Substitutions in a nanobody against a Citrobacter tail fiber assembly protein

A glutamate stood out at the site on this Citrobacter tail fiber assembly protein, lying on a helix between a patch of aliphatic side chains and a cluster of basic ones. The structures and binding effects described here were all computed, and none was measured.

Target sequence: YKALFDAQGKGKIIKPDDNGYPVASEPVIDYVATAEAERTRRMSALTLRINRLVEAQDDGDITDSELAELAVLRECRTKLRRMDLSNAPDIDWPEVPGDVA

Starting nanobody: QVQLVETGGGLVQPGGSLRLSCAASGFNVSDLLMGWARQVPGKGLEWVSYIDSDGYIGYQDSVKGRFTISRDNAKSTVYLQMNSLKPEDTAVYYCATLVFDEGTGGPTFSWGQGTQVTVSS

Folding the sequences together gives this model.
Amino acid sequence: YKALFDAQGKGKIIKPDDNGYPVASEPVIDYVATAEAERTRRMSALTLRINRLVEAQDDGDITDSELAELAVLRECRTKLRRMDLSNAPDIDWPEVPGDVA
Amino acid sequence: QVQLVETGGGLVQPGGSLRLSCAASGFNVSDLLMGWARQVPGKGLEWVSYIDSDGYIGYQDSVKGRFTISRDNAKSTVYLQMNSLKPEDTAVYYCATLVFDEGTGGPTFSWGQGTQVTVSS
């Protein structure tokens, strides 16, 4: 009972085996939809960082290193937006400078 | 393989103009961030201008209104048009592009060899 309950908590589904006994099985995963959600999460994190740097630029406070960082982050976000996710889950996500993995 | 070659530097009087060219090979210049940085005597390397793969353009405040970055994909070339040049624009100018290598901890810049610009009477 505990093992089946723990499997449900980990996203597994419970279905009968050939003999009608409940067993944990892997859910049907839409890998492309999952990759699209992950891309959205990564792009949103980049947008927050980009917006802070744009605010510094608008206020006249941006440093030379921050100007370069802004350019790099924008390019990373564009690369994410343009990625072909049809090979999910086999996606090589670009690493972003200063990102927490 | 990414290669960048700068040309167009030289000696010019204050108020003059130069156009720098960056000939690129191994990639499409519209597919990656392209930019210009400069090494000013007695100072560190500083960014001058960039054009990203979306066409967004940025300039260092000191060159806004005087410098124009552009690209010509058919010629695989990025330009920096420099007008109203001042002695403080004297530097070695480098073309750069941002390269995304798999499994390397993030993107890195690839640089050209540089071209000298000297603004003096």

Numbering runs sequentially along each chain and follows no antibody scheme. The glutamate was target Glu75, and all three CDRs of the starting binder reached it.

1. Once Tyr50 to Ile was made in CDR2, the binder was predicted to grip the target about as tightly as the starting design did. The tyrosine had rested on target Leu67 and Ala71, and isoleucine covered both and reached Ala68 as well. Elsewhere, binder Trp47 came against target Asp64, while binder Ser53 lost a backbone hydrogen bond to target Arg82. This aliphatic patch apparently had no need of an aromatic ring. The starting design remained the running best.

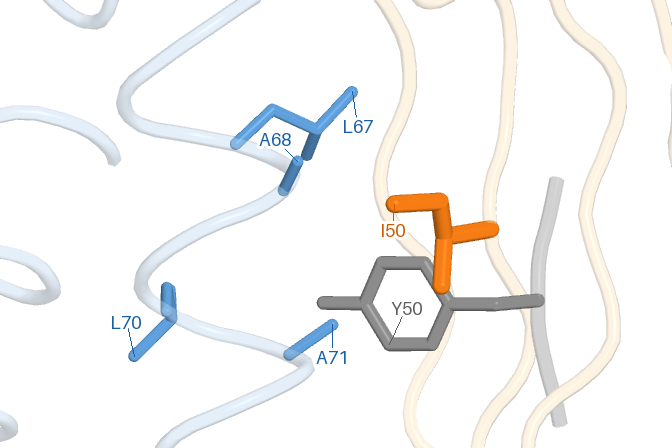
Tyr50 to Ile, with the old side chain in gray, the new one in orange and target Leu67, Ala68, Leu70 and Ala71 in blue. These views use one predicted model apiece and draw its polar contacts as dashes; a bond that most other predictions lack is treated as absent in the text.

2. With Asn28 to Thr in CDR1, the binder was expected to bind about equally well. Neither side chain made a lasting contact with the target, so exchanging one small polar group for another presumably had little to act on. The substitution was not kept.

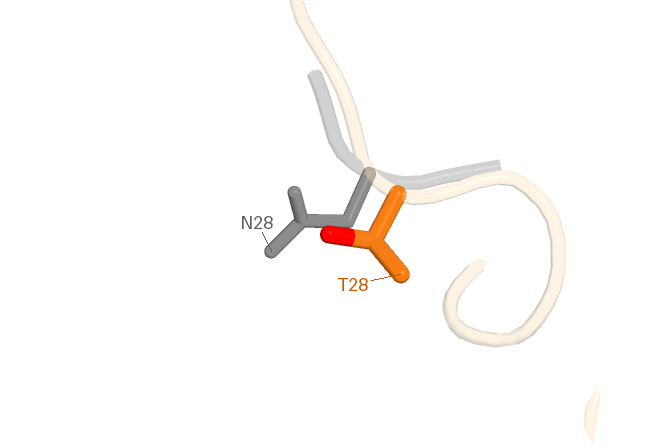
Asn28 to Thr, with no target residue near enough to be drawn.

3. Versus the running best, the variant with Leu32 to His in CDR1 and Leu98 to Met and Gly105 to His in CDR3 was modelled as the stronger binder. Position 32 still only grazed target Glu75, and methionine lay on target Val72 and Glu75 as leucine had. The visible gain was at 105, where glycine had merely brushed target Glu95. Histidine packed against Asp92 and Pro94 of that target loop and formed a main-chain hydrogen bond with the backbone of Glu95. This added foothold may have outweighed the loss of contacts from binder Trp47 to target Asp64 and from binder Phe100 to target Glu75, though the substitutions were not tested separately. All three were carried forward.

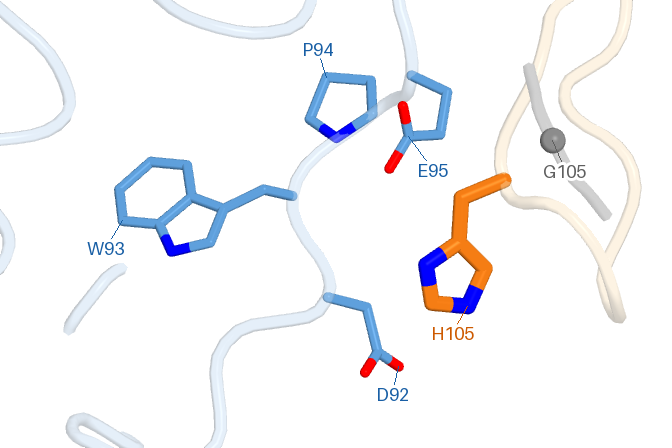
Gly105 to His beside target Asp92, Trp93, Pro94 and Glu95, with the old binder laid onto the new pose.

4. Tyr50 to Ile and Asp54 to Ser in CDR2, with Thr104 to Lys in CDR3, gave a computed regression from the running best. Binder Asp54 had formed salt bridges with target Arg81 and Arg82 and a hydrogen bond with Thr78, whereas serine offered only a hydrogen bond to target Arg74. Isoleucine sat as it had in variant 1, and lysine, like threonine, hardly reached target Glu95. Binder His105 also slipped off target Asp92 and Pro94. Removing the carboxylate from the arginine pair seemed the likeliest cost.

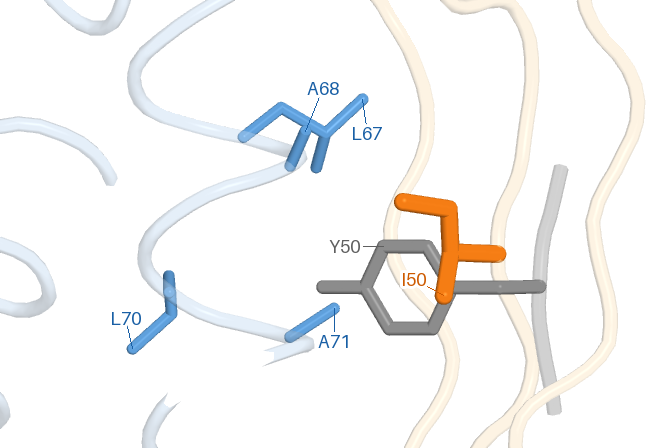
Tyr50 to Ile beside target Leu67, Ala68, Leu70 and Ala71.

5. When Asp31 to Pro, Tyr56 to His and Phe100 to Ile were introduced, one in each CDR, the predicted complex was far weaker. The variant could not be placed reliably, so only the old contacts offered clues. Binder Asp31 had been peripheral, but Tyr56 had hydrogen-bonded to target Gln57 and leaned on Arg74, and binder Phe100 had covered target Cys76, Lys79 and Pro94. Shrinking both aromatics could have removed much of that packing, and proline could have distorted CDR1.

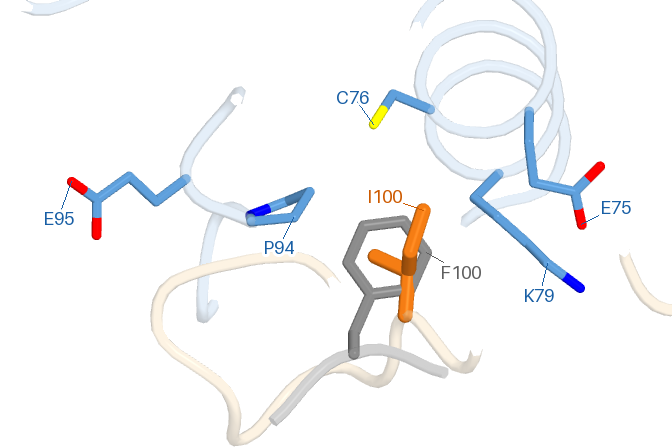
Phe100 to Ile among target Glu75, Cys76, Lys79, Pro94 and Glu95.

6. Once Asp52 to Ile and Ser53 to Asp in CDR2 and Pro107 to Gln in CDR3 were made, the modelled grip was far looser than that of the running best. No trustworthy pose emerged. Isoleucine could not replace the salt bridge from binder Asp52 to target Arg74, and aspartate put a negative charge where binder Ser53 had hydrogen-bonded to target Glu75. Glutamine replaced a rigid, nonpolar ring that had sat against target Val72 and Pro97. Any of these could have done the damage.

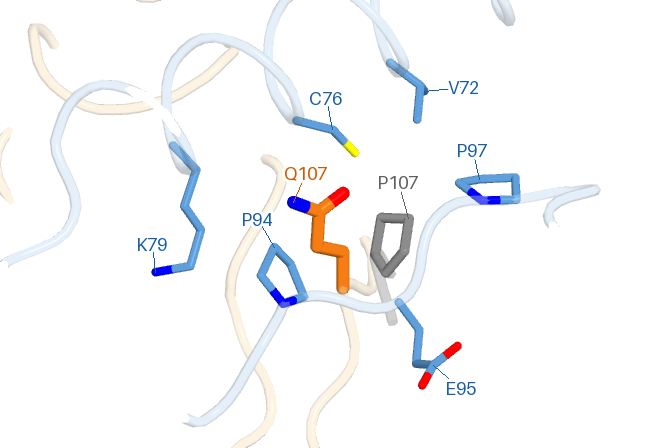
Pro107 to Gln near target Val72, Cys76, Pro94 and Pro97, with the variant laid onto the earlier design's pose.

7. With Tyr50 to Arg and Tyr56 to Thr in CDR2 and Phe100 to Leu in CDR3, the binder was predicted to bind far worse. Its position on the target was too uncertain for new contacts to be read. In the old pose, arginine would have brought a charge to the nonpolar target Leu67 and Ala71. As in variant 5, the large rings at binder positions 56 and 100 were also lost together, so their separate contributions stayed unknown.

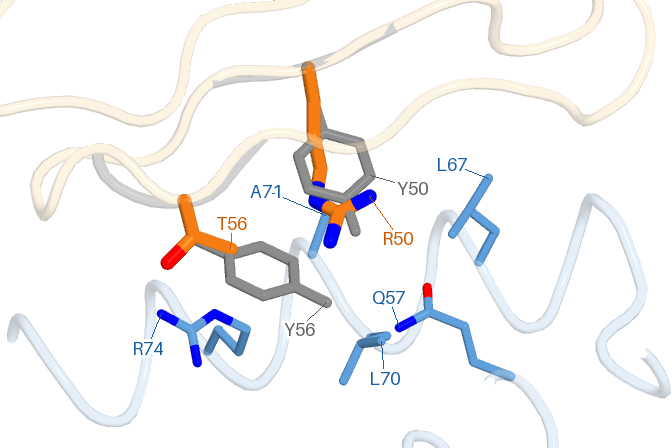
Tyr50 to Arg and Tyr56 to Thr near target Gln57, Leu67, Leu70, Ala71 and Arg74, with the variant laid onto the earlier design's pose.

8. Versus the running best, the Tyr56 to Asp variant in CDR2 was computed to be the weaker binder. Aspartate made a salt bridge with target Arg74, but gave up the tyrosine's packing on that arginine and its hydrogen bond to target Gln57. Binder His105 also lost touch with target Pro94. A surface ion pair competes with water, and here it was apparently worth less than a ring lying along the arginine with a hydroxyl at its tip.

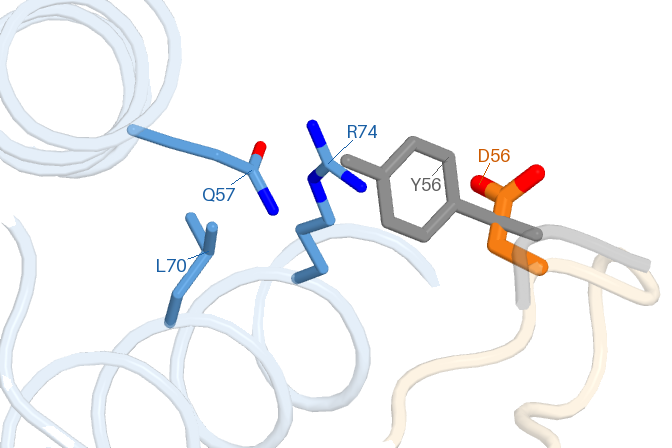
Tyr56 to Asp beside target Gln57, Leu70 and Arg74.

9. Tyr50 to Leu in CDR2 was a predicted improvement on the running best. Leucine touched the same target residues as tyrosine, Leu67 and Ala71, so the local contacts did not explain the gain. Farther off, binder Leu33 picked up target Val72, binder Pro107 reached target Cys76, and binder His105 shifted its packing from target Pro94 to Glu95. Backbone hydrogen bonds to target Glu75 and Arg82 were lost. Since isoleucine had been neutral in variant 1, shape probably mattered beyond hydrophobicity, with leucine perhaps letting the binder settle differently on the helix. Leu50 was carried forward.

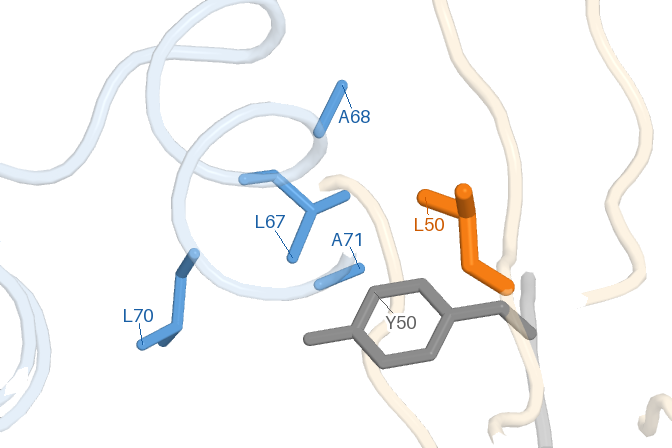
Tyr50 to Leu beside target Leu67, Ala68, Leu70 and Ala71.

10. When Asp52 to Gly, Ser53 to Ile and Asp54 to Thr were introduced in CDR2, the modelled complex was weaker. Isoleucine kept the backbone hydrogen bond to target Glu75 and packed on Glu75 and Thr78, but could not supply serine's side-chain hydrogen bond. Glycine and threonine scarcely met the target, and the salt bridges to its Arg74, Arg81 and Arg82 were gone. Extra packing, including that of binder Tyr56 on target Leu70 and Ala71, seemed unable to make up for this polar network.

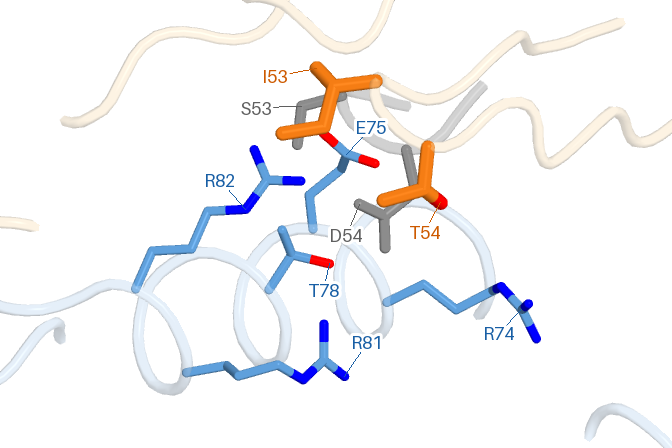
Ser53 to Ile and Asp54 to Thr near target Arg74, Glu75, Thr78, Arg81 and Arg82.

11. Once Leu33 to Thr in CDR1 and Tyr56 to Glu and Tyr59 to Leu in CDR2 were made, the binder was expected to grip more loosely than the running best. Threonine exchanged leucine's packing on target Ala71, Val72 and Glu75 for hydrogen bonds to Glu75. Binder Glu56 still lay on target Arg74 but no longer bonded to Gln57, which now met the backbone of binder Leu59. Binder Asp52 lost its salt bridge to target Arg74 too. The result fitted the cost of replacing binder Tyr56 in variant 8, and lost packing at 33 may have contributed.

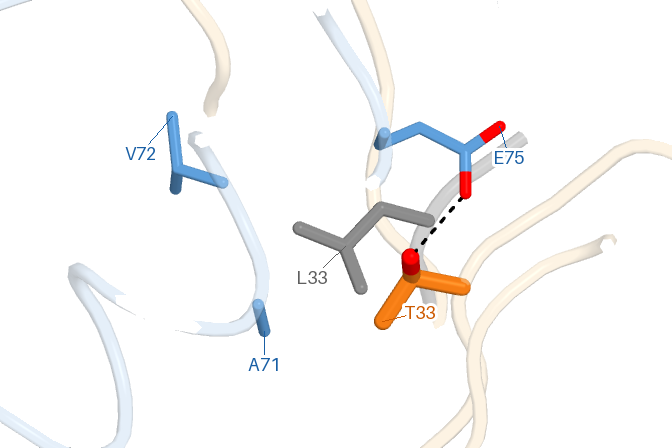
Leu33 to Thr beside target Ala71, Val72 and Glu75.

12. With Asn28 to Thr and His32 to Asn in CDR1 and Gly106 to Leu in CDR3, the binder was predicted to bind better. Binder Asn32 hydrogen-bonded to target Lys79, which histidine had only skimmed. Leucine lay across target Glu95 and Val96, where glycine had offered almost no surface, and the neighbouring binder His105 gained a hydrogen bond to the backbone of target Trp93. Binder Thr28 again made no stable contact and was probably a passenger, but the credit could not be divided between the other two. All three entered the running best.

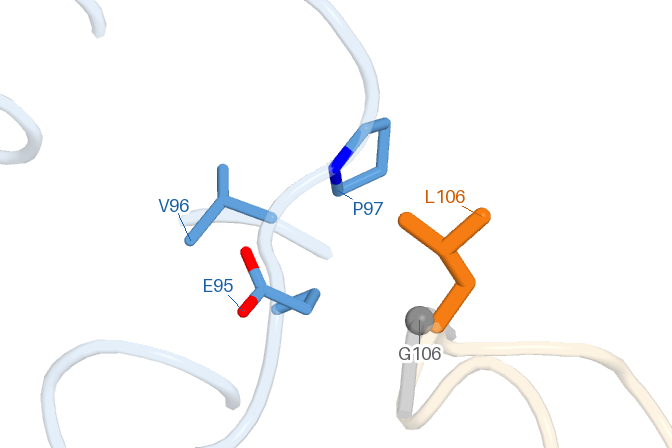
Gly106 to Leu beside target Glu95, Val96 and Pro97.

13. Versus the running best, the variant with Asn32 to His and Leu33 to Tyr in CDR1 and Ser53 to Gln in CDR2 was modelled as a far weaker binder. It had no dependable pose. Reverting position 32 presumably cost the bond to target Lys79, but earlier designs had docked with histidine there. Suspicion therefore fell more on the other two, which both added bulk where the binder already lay close against target Glu75.

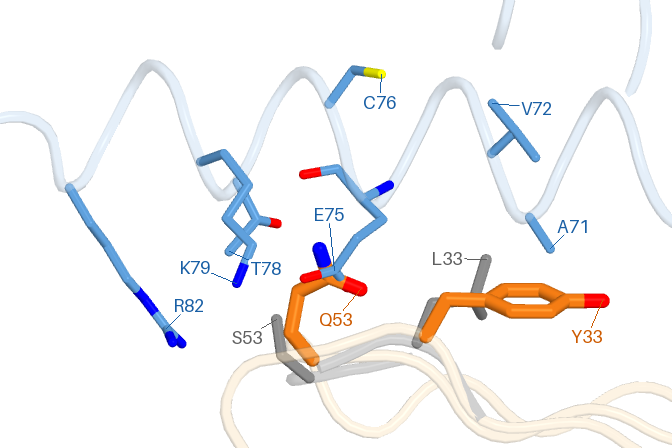
Ser53 to Gln and Leu33 to Tyr near target Ala71, Val72, Glu75, Thr78 and Arg82, with the variant laid onto the earlier design's pose.

14. His105 to Phe in CDR3 brought essentially no computed change from the running best. Phenylalanine kept the packing on target Asp92 and Glu95 and the main-chain pairing with Glu95, losing only the hydrogen bond to the backbone of target Trp93. This suggested that a flat ring and a well-placed main chain sufficed here. Histidine was retained.

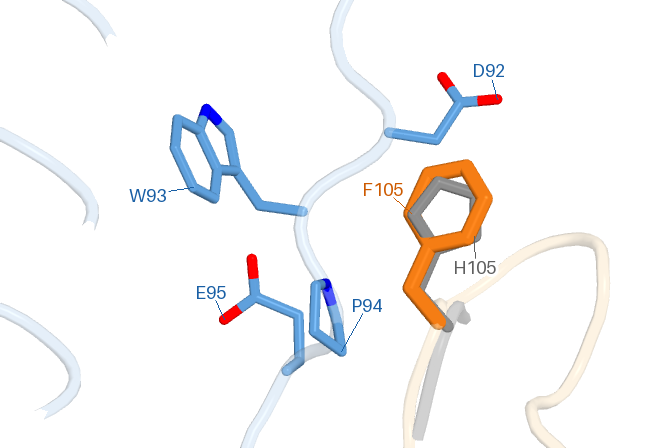
His105 to Phe beside target Asp92, Trp93, Pro94 and Glu95.

15. When Asp31 to Asn in CDR1 and Asp52 to Val and Asp54 to Glu in CDR2 were introduced, the predicted complex was far weaker. The binder shifted, and none of the new residues held a steady contact. Binder Asp31 had made a backbone hydrogen bond to target Lys79, while the CDR2 aspartates had paired with target Arg74, Arg81 and Arg82. Keeping a negative charge at 54 did not preserve the pose, perhaps because glutamate was too long or because valine had removed the neighbouring anchor.

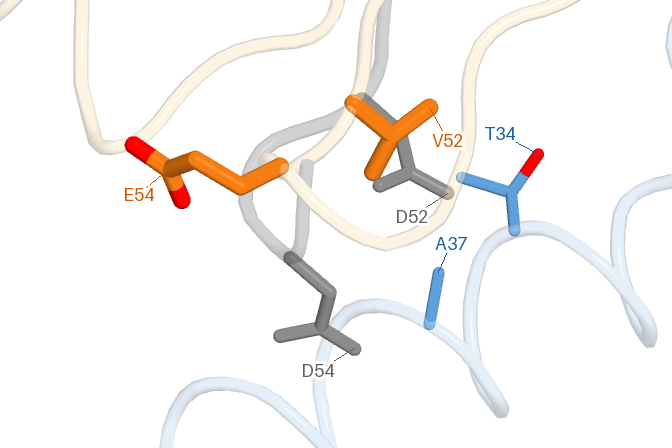
Asp54 to Glu and Asp52 to Val near target Thr34 and Ala37, with the old binder laid onto the new pose.

16. Once Leu33 to Gln was made in CDR1, the binder was expected to grip far more loosely than the running best. Glutamine still touched target Ala71 and Glu75 and even added hydrogen bonds to them, but it lost Val72. Binder Leu50 also came away from target Leu67. The likely lesson was that this position needed a nonpolar side chain, since the new bonds may not have repaid the cost of stripping water from an amide.

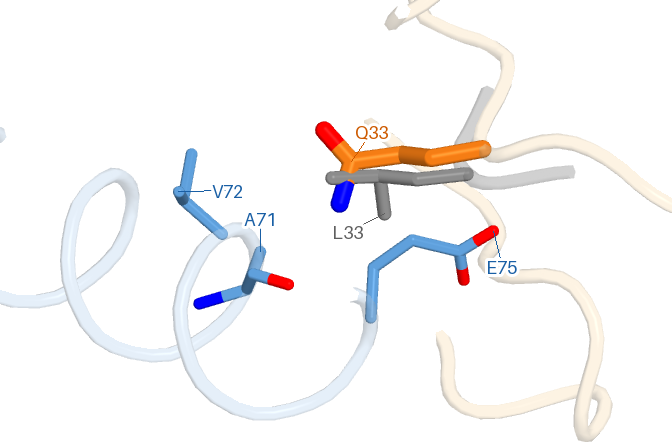
Leu33 to Gln beside target Ala71, Val72 and Glu75.

The best design overall was variant 12, predicted to bind far better than the start. It carried Asn28 to Thr, Leu32 to Asn, Tyr50 to Leu, Leu98 to Met, Gly105 to His and Gly106 to Leu.

Final nanobody: QVQLVETGGGLVQPGGSLRLSCAASGFTVSDNLMGWARQVPGKGLEWVSLIDSDGYIGYQDSVKGRFTISRDNAKSTVYLQMNSLKPEDTAVYYCATMVFDEGTHLPTFSWGQGTQVTVSS

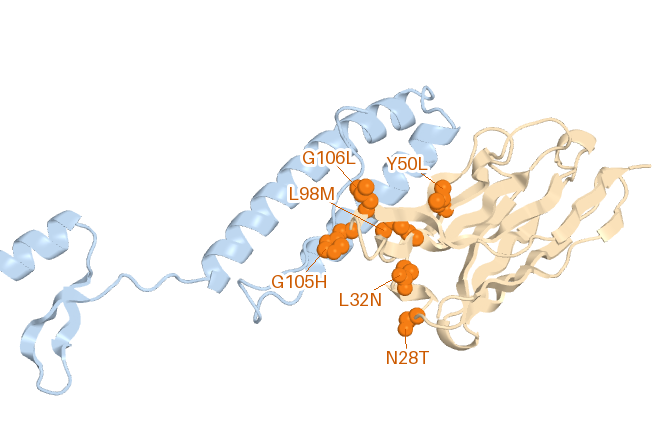
The whole final complex, with the target in pale blue, the binder in pale orange and the side chains that differ from the start as orange spheres.

The predictions favored nonpolar cover for the target's aliphatic patch from Leu67 to Val72, supplied by binder leucines at 33 and 50 together with Trp47, Met98, Pro107 and Phe109. Beside it they favored short polar side chains in CDR2, with binder Asp52 and Asp54 facing the target's arginines and binder Ser53 bonding to target Glu75. Tyrosine suited binder position 56, spanning target Gln57 and Arg74. The best design also engaged target Lys79 through binder Asn32 and Phe100, and held the target loop from Asp92 to Pro97 with a ring at 105 and leucine at 106, although the evidence for these came largely from combined substitutions.

The clearest things to avoid in the binder, on these predictions, were a polar side chain at 33 and an acid at 56. The combined variants also argued against replacing the CDR2 aspartates, adding bulk at 33 and 53, placing a charge at 50 or 53, and shrinking Phe100.